# Antibody Fv variants against the LytTR domain of VPA0021

The target was the HTH LytTR-type domain of the uncharacterized response regulatory protein VPA0021 from Vibrio parahaemolyticus serotype O3:K6.

Target sequence: IKATQGDDIHLIATSDVLYFKAEEKYVSVYAQQGKGEVQEYLIRTSLKELIGQLNPEQFWQVHRSSVVQVSKISKVNKDFAGRMFVYVGETKLPVSRASQSLFKGM

Starting Fv, with heavy (H:) and light (L:) chains each numbered sequentially: VH: QVQLVQSGAEVKKPGASVKVSCKASGYNFRTRAINWMRQAPGQGLEWMGWISAKKDALTYADKFQGRVTFTLDTSISTAYMELSRLRSDDTAVYYCARNSPDEYSPRFDKWGQGTLVTVSS VL: DVVMTQSPLSLPVTLGQPASISCRSSQSLLSSYGDNQLHWYLQKPGQSPQLLIYLASNRRWGVPDRFSGSGSGTDFTLKISRVEAEDVGVYYCMQGIQEPYTFGQGTKLEIK

Predicted structure:
């Protein structure tokens, strides 16, 4: 995946991606090589277009604005109000009610 | 690789204003709020507020309301803090720090190097 | 405002020995999202603070595993299993449950 950070273009292995987040004009990419610091990059594309290029068994859309690499999820839980979250890297991401069925049988 | 680089030390007289800059690199500046803290000599840390391009919003801690102004220049990835009507007890090191990307757990995962502001007559 | 109280404020430790720092809050830091909004920072001499532990017990990337955090609600602890020379500095707890975000007074760790 080609993504930018500042003025530089980076090639990011899909295996290093933790999650994607839709922004107004671009998609943020959060990636971690090994146990290093999580790096932020951007791609000028839509989340829908990006999802079409990803393996749907490896990457799940958990929210309209968020796509996670399933193998990178460390924890899934519900809060006191029944809202579901996934933990990936150092970040807690909400799971839409429509997407909660992705985690049934877990 | 992520850096927040602040402007240099300043010496001011009581009643003056100071404007501290905080230039970010190594990440998308617009996605993370910038918080401002200060630390008086030999003292602990005090939160002053935050500003966010993504949220198009800001907050000032009540103690500083009316004297502090936060601004952004997103074209150069720079945040500014201006403190007016300076008093001697405003002498401190001022820090900028970015929020974690996690909207549910505010914490400061990168800090600038600090800017010493000395207010003396 | 949430008041954060640390103890001890001064902590001389022999190299290789354990250290423990307590942080207490004037109200529960357990959020409606199920996380304790308590974070630990280290300010080494002449440096800005750095995040060590977030959400009470999670180590920031690059933080040695001799550092551990525990606690819930109003009582939290930071432990160092074997103090090294690089651990010298002032440790701060911070609450993120409500604005204004507030810090403990700091615990100065020194090698004796």
């Amino acid at each position: 995946i080609k993504a930018t950070q500042g003025d530089d273009i980076h090639l990011i292995a899909t295996s290093d991606v933790l999650y994607f987040k839709a922004e107004e004009k671009y998609v943020s990419v959060y990636a971690q090589q090994g146990k290093g610091e999580v790096q932020e990059y951007l791609i000028r594309t839509s989340l829908k277009e990006l999802i079409g290029q990803l393996n749907p068994e490896q990457f799940w859309q958990v929210h309209r604005s968020s796509v996670v690499q399933v193998s990178k999820i460390s924890k899934v839980n519900k809060d006191f109000a029944g809202r579901m979250f996934v933990y990936v890297g150092e970040t807690k991401l909400p799971v839409s009610r429509a997407s909660q069925s992705l985690f049934k049988g877990m | 690789q992520v850096q927040l680089v602040q402007s240099g030390a300043e010496v001011k007289k009581p009643g003056a204003s100071v404007k501290v800059s905080c230039k970010a690199s190594g990440y998308n500046f617009r996605t993370r709020a910038i918080n401002w803290m200060r630390q008086a000599p030999g003292q602990g840390l005090e939160w002053m507020g935050w500003i966010s391009a993504k949220k198009d919003a800001l907050t000032y801690a009540d103690k500083f309301q009316g004297r502090v102004t936060f601004t952004l220049d997103t074209s150069i990835s720079t945040a500014y803090m201006e403190l007016s009507r300076l008093r001697s007890d405003d002498t401190a090191v001022y820090y900028c720090a970015r929020n974690s990307p996690d909207e549910y757990s505010p914490r400061f995962d990168k800090w600038g190097q600090g800017t010493l502001v000395t207010v003396s007559s | 405002d949430v008041v954060m109280t640390q103890s001890p404020l001064s902590l001389p430790v022999t190299l290789g020995q354990p250290a423990s720092i307590s942080c207490r809050s004037s109200q529960s830091l357990l959020s409606s999202y199920g996380d304790n909004q308590l974070h630990w920072y280290l300010q080494k001499p002449g440096q800005s603070p750095q995040l060590l532990i977030y959400l009470a017990s999670n180590r920031r990337w690059g933080v040695p595993d001799r550092f551990s955090g525990s606690g819930s609600g109003t009582d939290f602890t930071l432990k160092i299993s074997r103090v090294e020379a690089e651990d010298v500095g002032v440790y701060y707890c911070m609450q993120g449950i409500q604005e204004p975000y507030t810090f403990g007074q700091g615990t100065k760790l020194e090698i004796k």

All structures and binding changes described here were computed from a model, and none was measured.

## CDR-H3, CDR-L1 and CDR-L3

Variant 1 carried H:D102E. In the starting design, which served as the first baseline, H:Asp102 of CDR-H3 lay against target Thr91 and Lys92 and hydrogen-bonded to the Lys92 backbone. The variant ranked far worse and was dropped. It could not be placed reliably on the target. Since the charge was unchanged, the extra methylene may have pushed the carboxylate beyond a close fit with this strand.

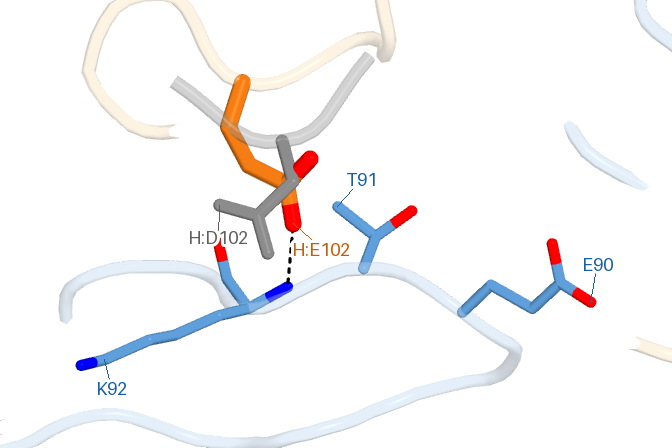
H:D102E beside target Glu90, Thr91 and Lys92, with the old side chain in gray, the new one in orange and target residues in blue. Here and below, any dashes link polar atoms that lie close in one sampled model; the discussion ignores those that don't recur across predictions.

Variant 2 combined L:S31A in CDR-L1 with L:I97V in CDR-L3. L:Ser31 only grazed target Phe80, and L:Ile97 had no lasting contact. Predicted binding was about the same, so the baseline stood. Neither new residue engaged the target, which probably explains why smaller side chains were tolerated, although some heavy-chain contacts shifted.

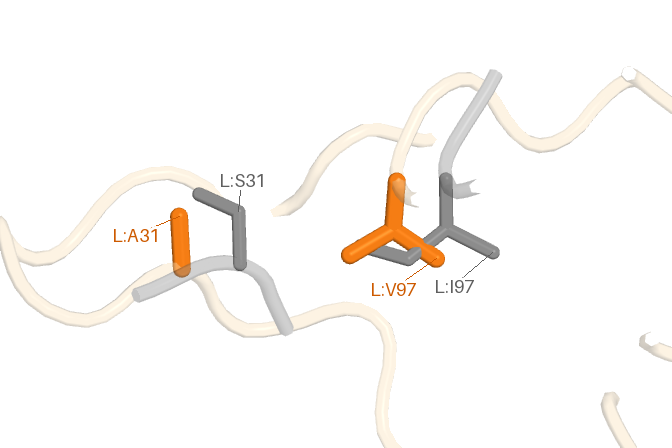
The replacements L:S31A and L:I97V.

Variant 3 introduced L:G34L at a CDR-L1 glycine that brushed target Phe80. It ranked level with the baseline and was not kept. The leucine rested against target Asp79 and Phe80, while H:Tyr27 and H:Arg98 lost contact with target Glu40. Gains and losses across the interface may have cancelled.

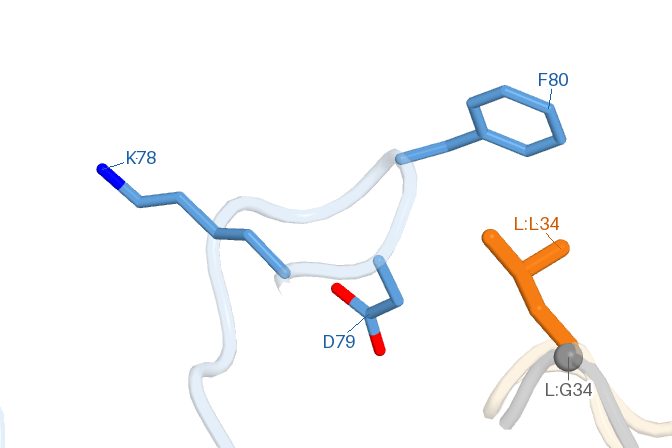
L:G34L with target Lys78, Asp79 and Phe80.

Variant 4 paired H:P101E with H:D102Y in CDR-H3. The proline had leaned on target Tyr30, and the aspartate on target Thr91 and Lys92. The pair was predicted to bind more weakly and was set aside. H:Glu101 formed a salt bridge with target Lys21 and a hydrogen bond with Tyr30. H:Tyr102 stayed against the strand and bonded through its backbone to target Thr91, but the bond to the Lys92 backbone was gone. Losing that bond, or the rigidity of proline, may have outweighed the gains; the effects could not be separated.

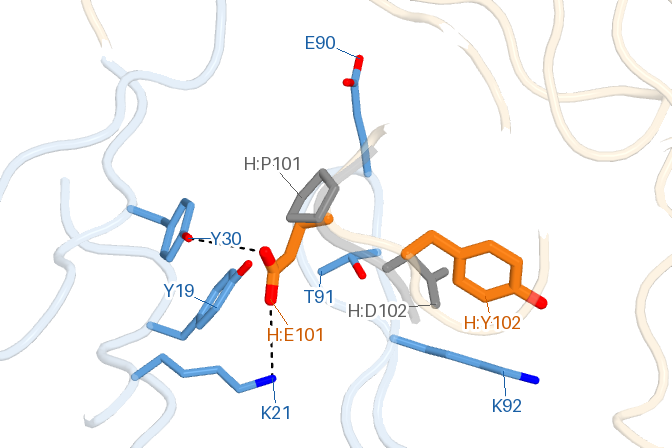
H:P101E and H:D102Y among target Lys21, Tyr30, Thr91 and Lys92.

## CDR-H1, CDR-H3 and the CDR-L2 region

Variant 5 made the replacement H:R32K in CDR-H1, where the arginine formed a salt bridge with target Glu40. It ranked slightly better and became the baseline. Lysine preserved the bridge and added a hydrogen bond to target Tyr30, although H:Gly26 and H:Tyr27 lost their contacts. Its compact charged tip may fit between the acid and the phenol more easily than a guanidinium group.

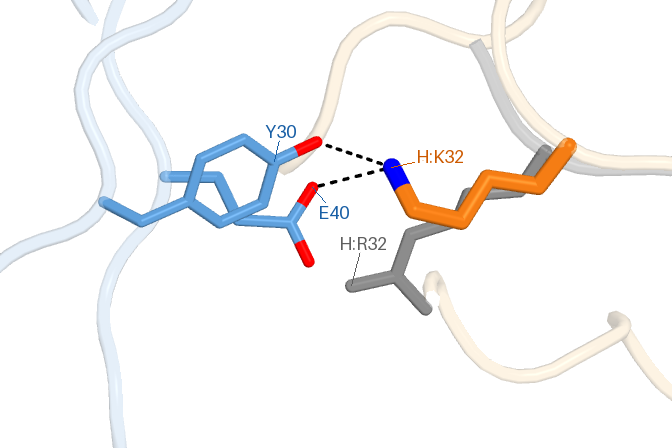
H:R32K with target Tyr30 and Glu40.

Variant 6 joined L:Y54K with L:W61V. Framework residue L:Tyr54 lay against target Glu90. L:Trp61 of CDR-L2 covered target Gly36 and Glu37, hydrogen-bonded to the backbone of Lys35 and Gly36, and bonded through its own backbone to Glu90. This variant was expected to be a far weaker binder and was discarded. No dependable model of the complex emerged. Removing the aromatic rings plausibly left these target loops without a surface to rest on, but this variant could not apportion the loss.

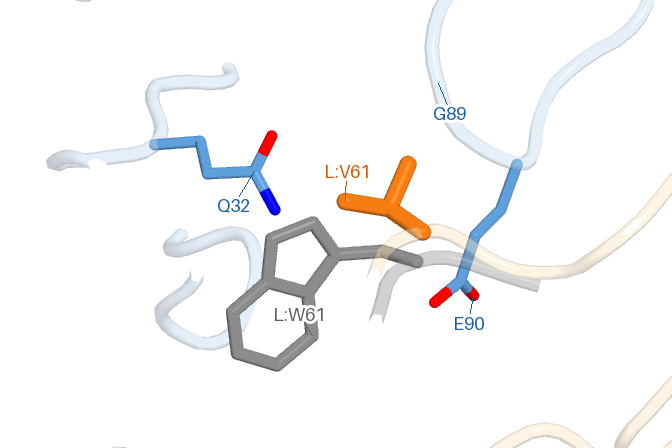
L:W61V near target Gln32, Gly89 and Glu90, with the old binder superimposed on the new pose.

Variant 7 combined H:P106K in CDR-H3 with L:S31A, at positions that had no persistent target contact in the baseline. It ranked better, and both replacements were carried forward. The new residues also made no stable contact, but L:Arg60 gained a salt bridge with target Glu37, L:Asp35 settled against target Tyr87, and L:Tyr33 left target Arg83. The contacts do not clearly explain the gain. The neutral result of variant 2 hints that H:P106K mattered more, though it was never tested alone.

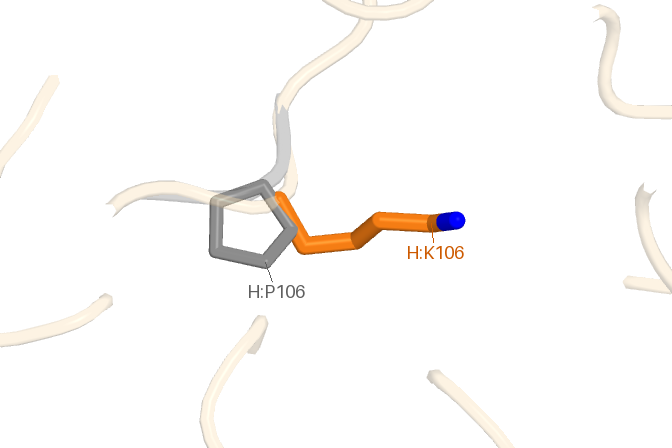
The replacement H:P106K.

Variant 8 placed H:P101Y at the proline adjoining target Tyr30. Weaker binding was predicted, and proline was retained. The tyrosine reached target Tyr30, Val38 and Glu40, but H:Lys32 lost its bond to Tyr30, and H:Asn28 and H:Thr31 lost packing against target Tyr26 and Glu23, respectively. The ring may have crowded CDR-H1. A need for proline's constrained backbone would also fit both this result and variant 4.

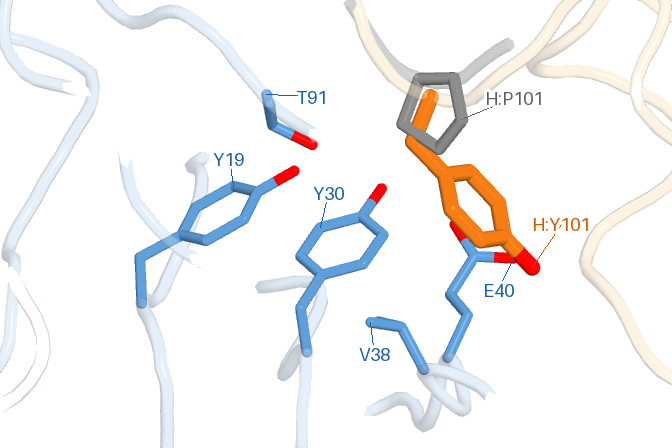
H:P101Y with target Tyr30, Val38 and Glu40.

Variant 9 carried L:R60H in CDR-L2, where the arginine made salt bridges with target Glu37 and Glu90. It was predicted to bind more tightly and became the baseline. Histidine hydrogen-bonded to Glu90 and lay against it, while H:Arg98 lost its bridge to target Glu40. A short, closely fitted polar ring may be worth more here than flexible ion pairs that compete with water.

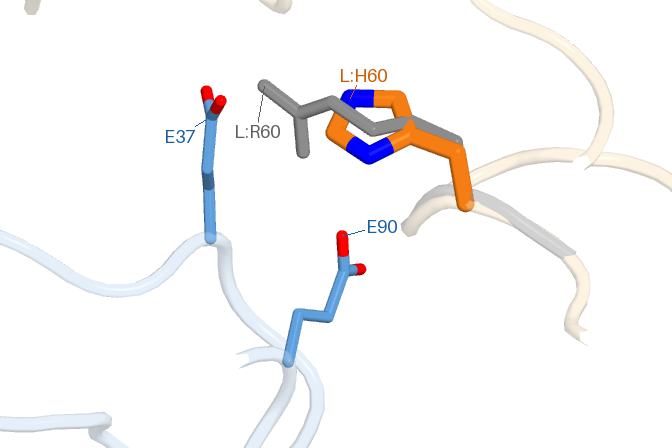
L:R60H with target Glu37 and Glu90.

## CDR-L1, CDR-H1 and the light-chain framework

Variant 10 introduced L:S32K at a CDR-L1 serine in marginal contact with target Asp79, Phe80 and Arg83. The ranking was essentially unchanged, and serine stayed. The lysine lay along Phe80 but brought its positive charge near Arg83, so repulsion may have offset the added packing.

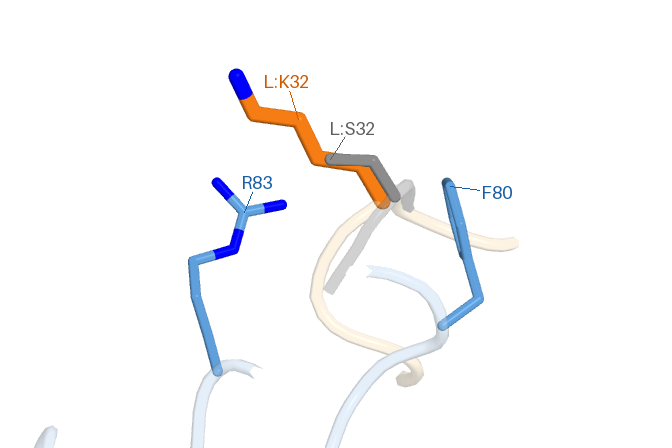
L:S32K with target Phe80 and Arg83.

Variant 11, H:K32R, restored arginine where lysine linked target Tyr30 and Glu40. It ranked worse, so lysine remained. Arginine kept the Glu40 salt bridge but lacked the Tyr30 hydrogen bond, and H:Asn28, H:Thr31 and H:Asp102 each lost some packing. Together with variant 5, this suggests that the shape of the cation matters here.

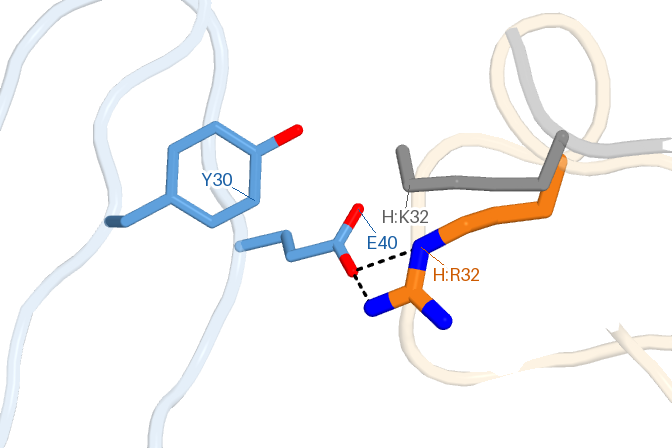
H:K32R with target Tyr30 and Glu40.

Variant 12 made the replacement H:N28K in CDR-H1. The asparagine sat against target Tyr26 and hydrogen-bonded to it, while its backbone bonded to target Glu40. The variant was expected to be a weaker binder and was not adopted. Lysine touched target Tyr26 and Leu42 but made neither hydrogen bond, suggesting that packing alone did not compensate for well-aligned polar contacts.

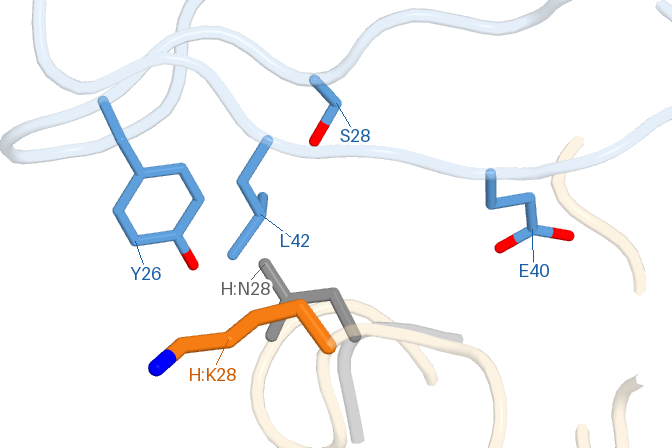
H:N28K with target Tyr26, Ser28, Glu40 and Leu42.

Variant 13 combined L:S32N and L:D35Y in CDR-L1. The serine only skimmed the target, whereas L:Asp35 hydrogen-bonded to target Tyr87 and formed a salt bridge with Lys92. The pair ranked far worse, leaving the baseline unchanged. Its binding geometry was too uncertain to assign contacts. Because L:Ser32 had tolerated lysine, exchanging the carboxylate for a bulky ring is the likelier cause, although that replacement was not isolated.

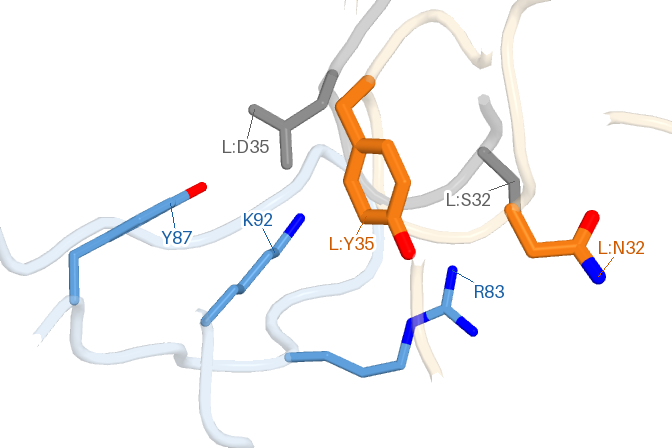
L:S32N and L:D35Y with target Arg83, Tyr87 and Lys92.

Variant 14 carried L:Y54K alone, at the framework tyrosine resting on target Glu90. It was predicted to bind far more weakly and was dropped. No trustworthy placement on the target was obtained. Although lysine might seem a natural partner for glutamate, the ring probably supplied a shape, or support for nearby loops, that charge could not. This replacement could account for variant 6 by itself, leaving the cost of L:W61V unknown.

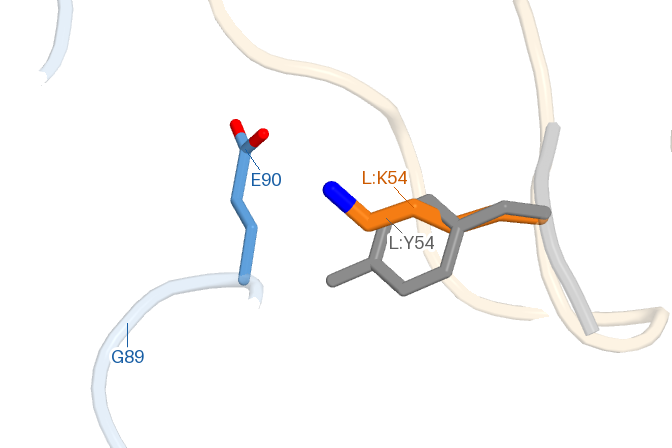
L:Y54K with target Gly89 and Glu90.

## The interface as a whole

The best design was variant 9, which carried H:R32K, H:P106K, L:S31A and L:R60H. It ranked far better than the starting Fv, and its interface was predicted with confidence.

Final sequence: VH: QVQLVQSGAEVKKPGASVKVSCKASGYNFRTKAINWMRQAPGQGLEWMGWISAKKDALTYADKFQGRVTFTLDTSISTAYMELSRLRSDDTAVYYCARNSPDEYSKRFDKWGQGTLVTVSS VL: DVVMTQSPLSLPVTLGQPASISCRSSQSLLASYGDNQLHWYLQKPGQSPQLLIYLASNRHWGVPDRFSGSGSGTDFTLKISRVEAEDVGVYYCMQGIQEPYTFGQGTKLEIK

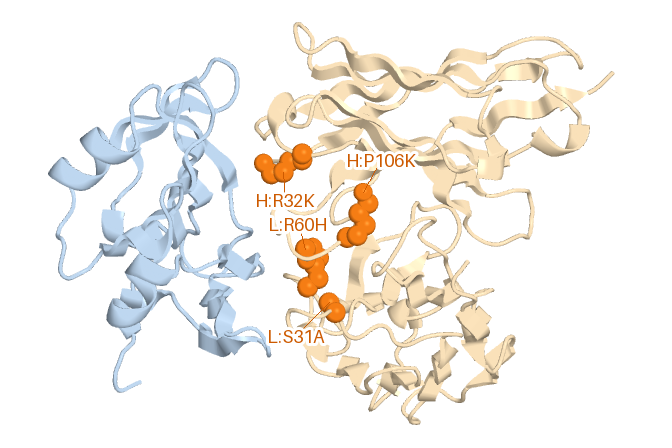
The final complex, with the target in pale blue, the binder in pale orange and side chains that differ from the start as orange spheres.

The predictions favored a close fit around target Glu90 to Lys92. This meant a short acid at H:102 against the strand backbone, an aromatic ring at L:54, histidine over arginine at L:60, and probably aspartate at L:35 for target Tyr87 and Lys92. H:Tyr104 and L:Tyr33 covered target Phe85, and L:Trp61 covered the target loop at Gly36, although their individual contributions were not tested.

Around target Tyr26, Tyr30 and Glu40, the predictions favored a hydrogen-bonding asparagine at H:28, lysine over arginine at H:32, and proline at H:101. Lysine at H:106 with alanine at L:31 also helped, without steady target contact.

Extra packing near target Phe80 brought no predicted benefit. The predictions argued against lengthening H:Asp102, putting a bulky ring at H:101, or trading H:Asn28 or L:Tyr54 for lysine, even with a target glutamate close by.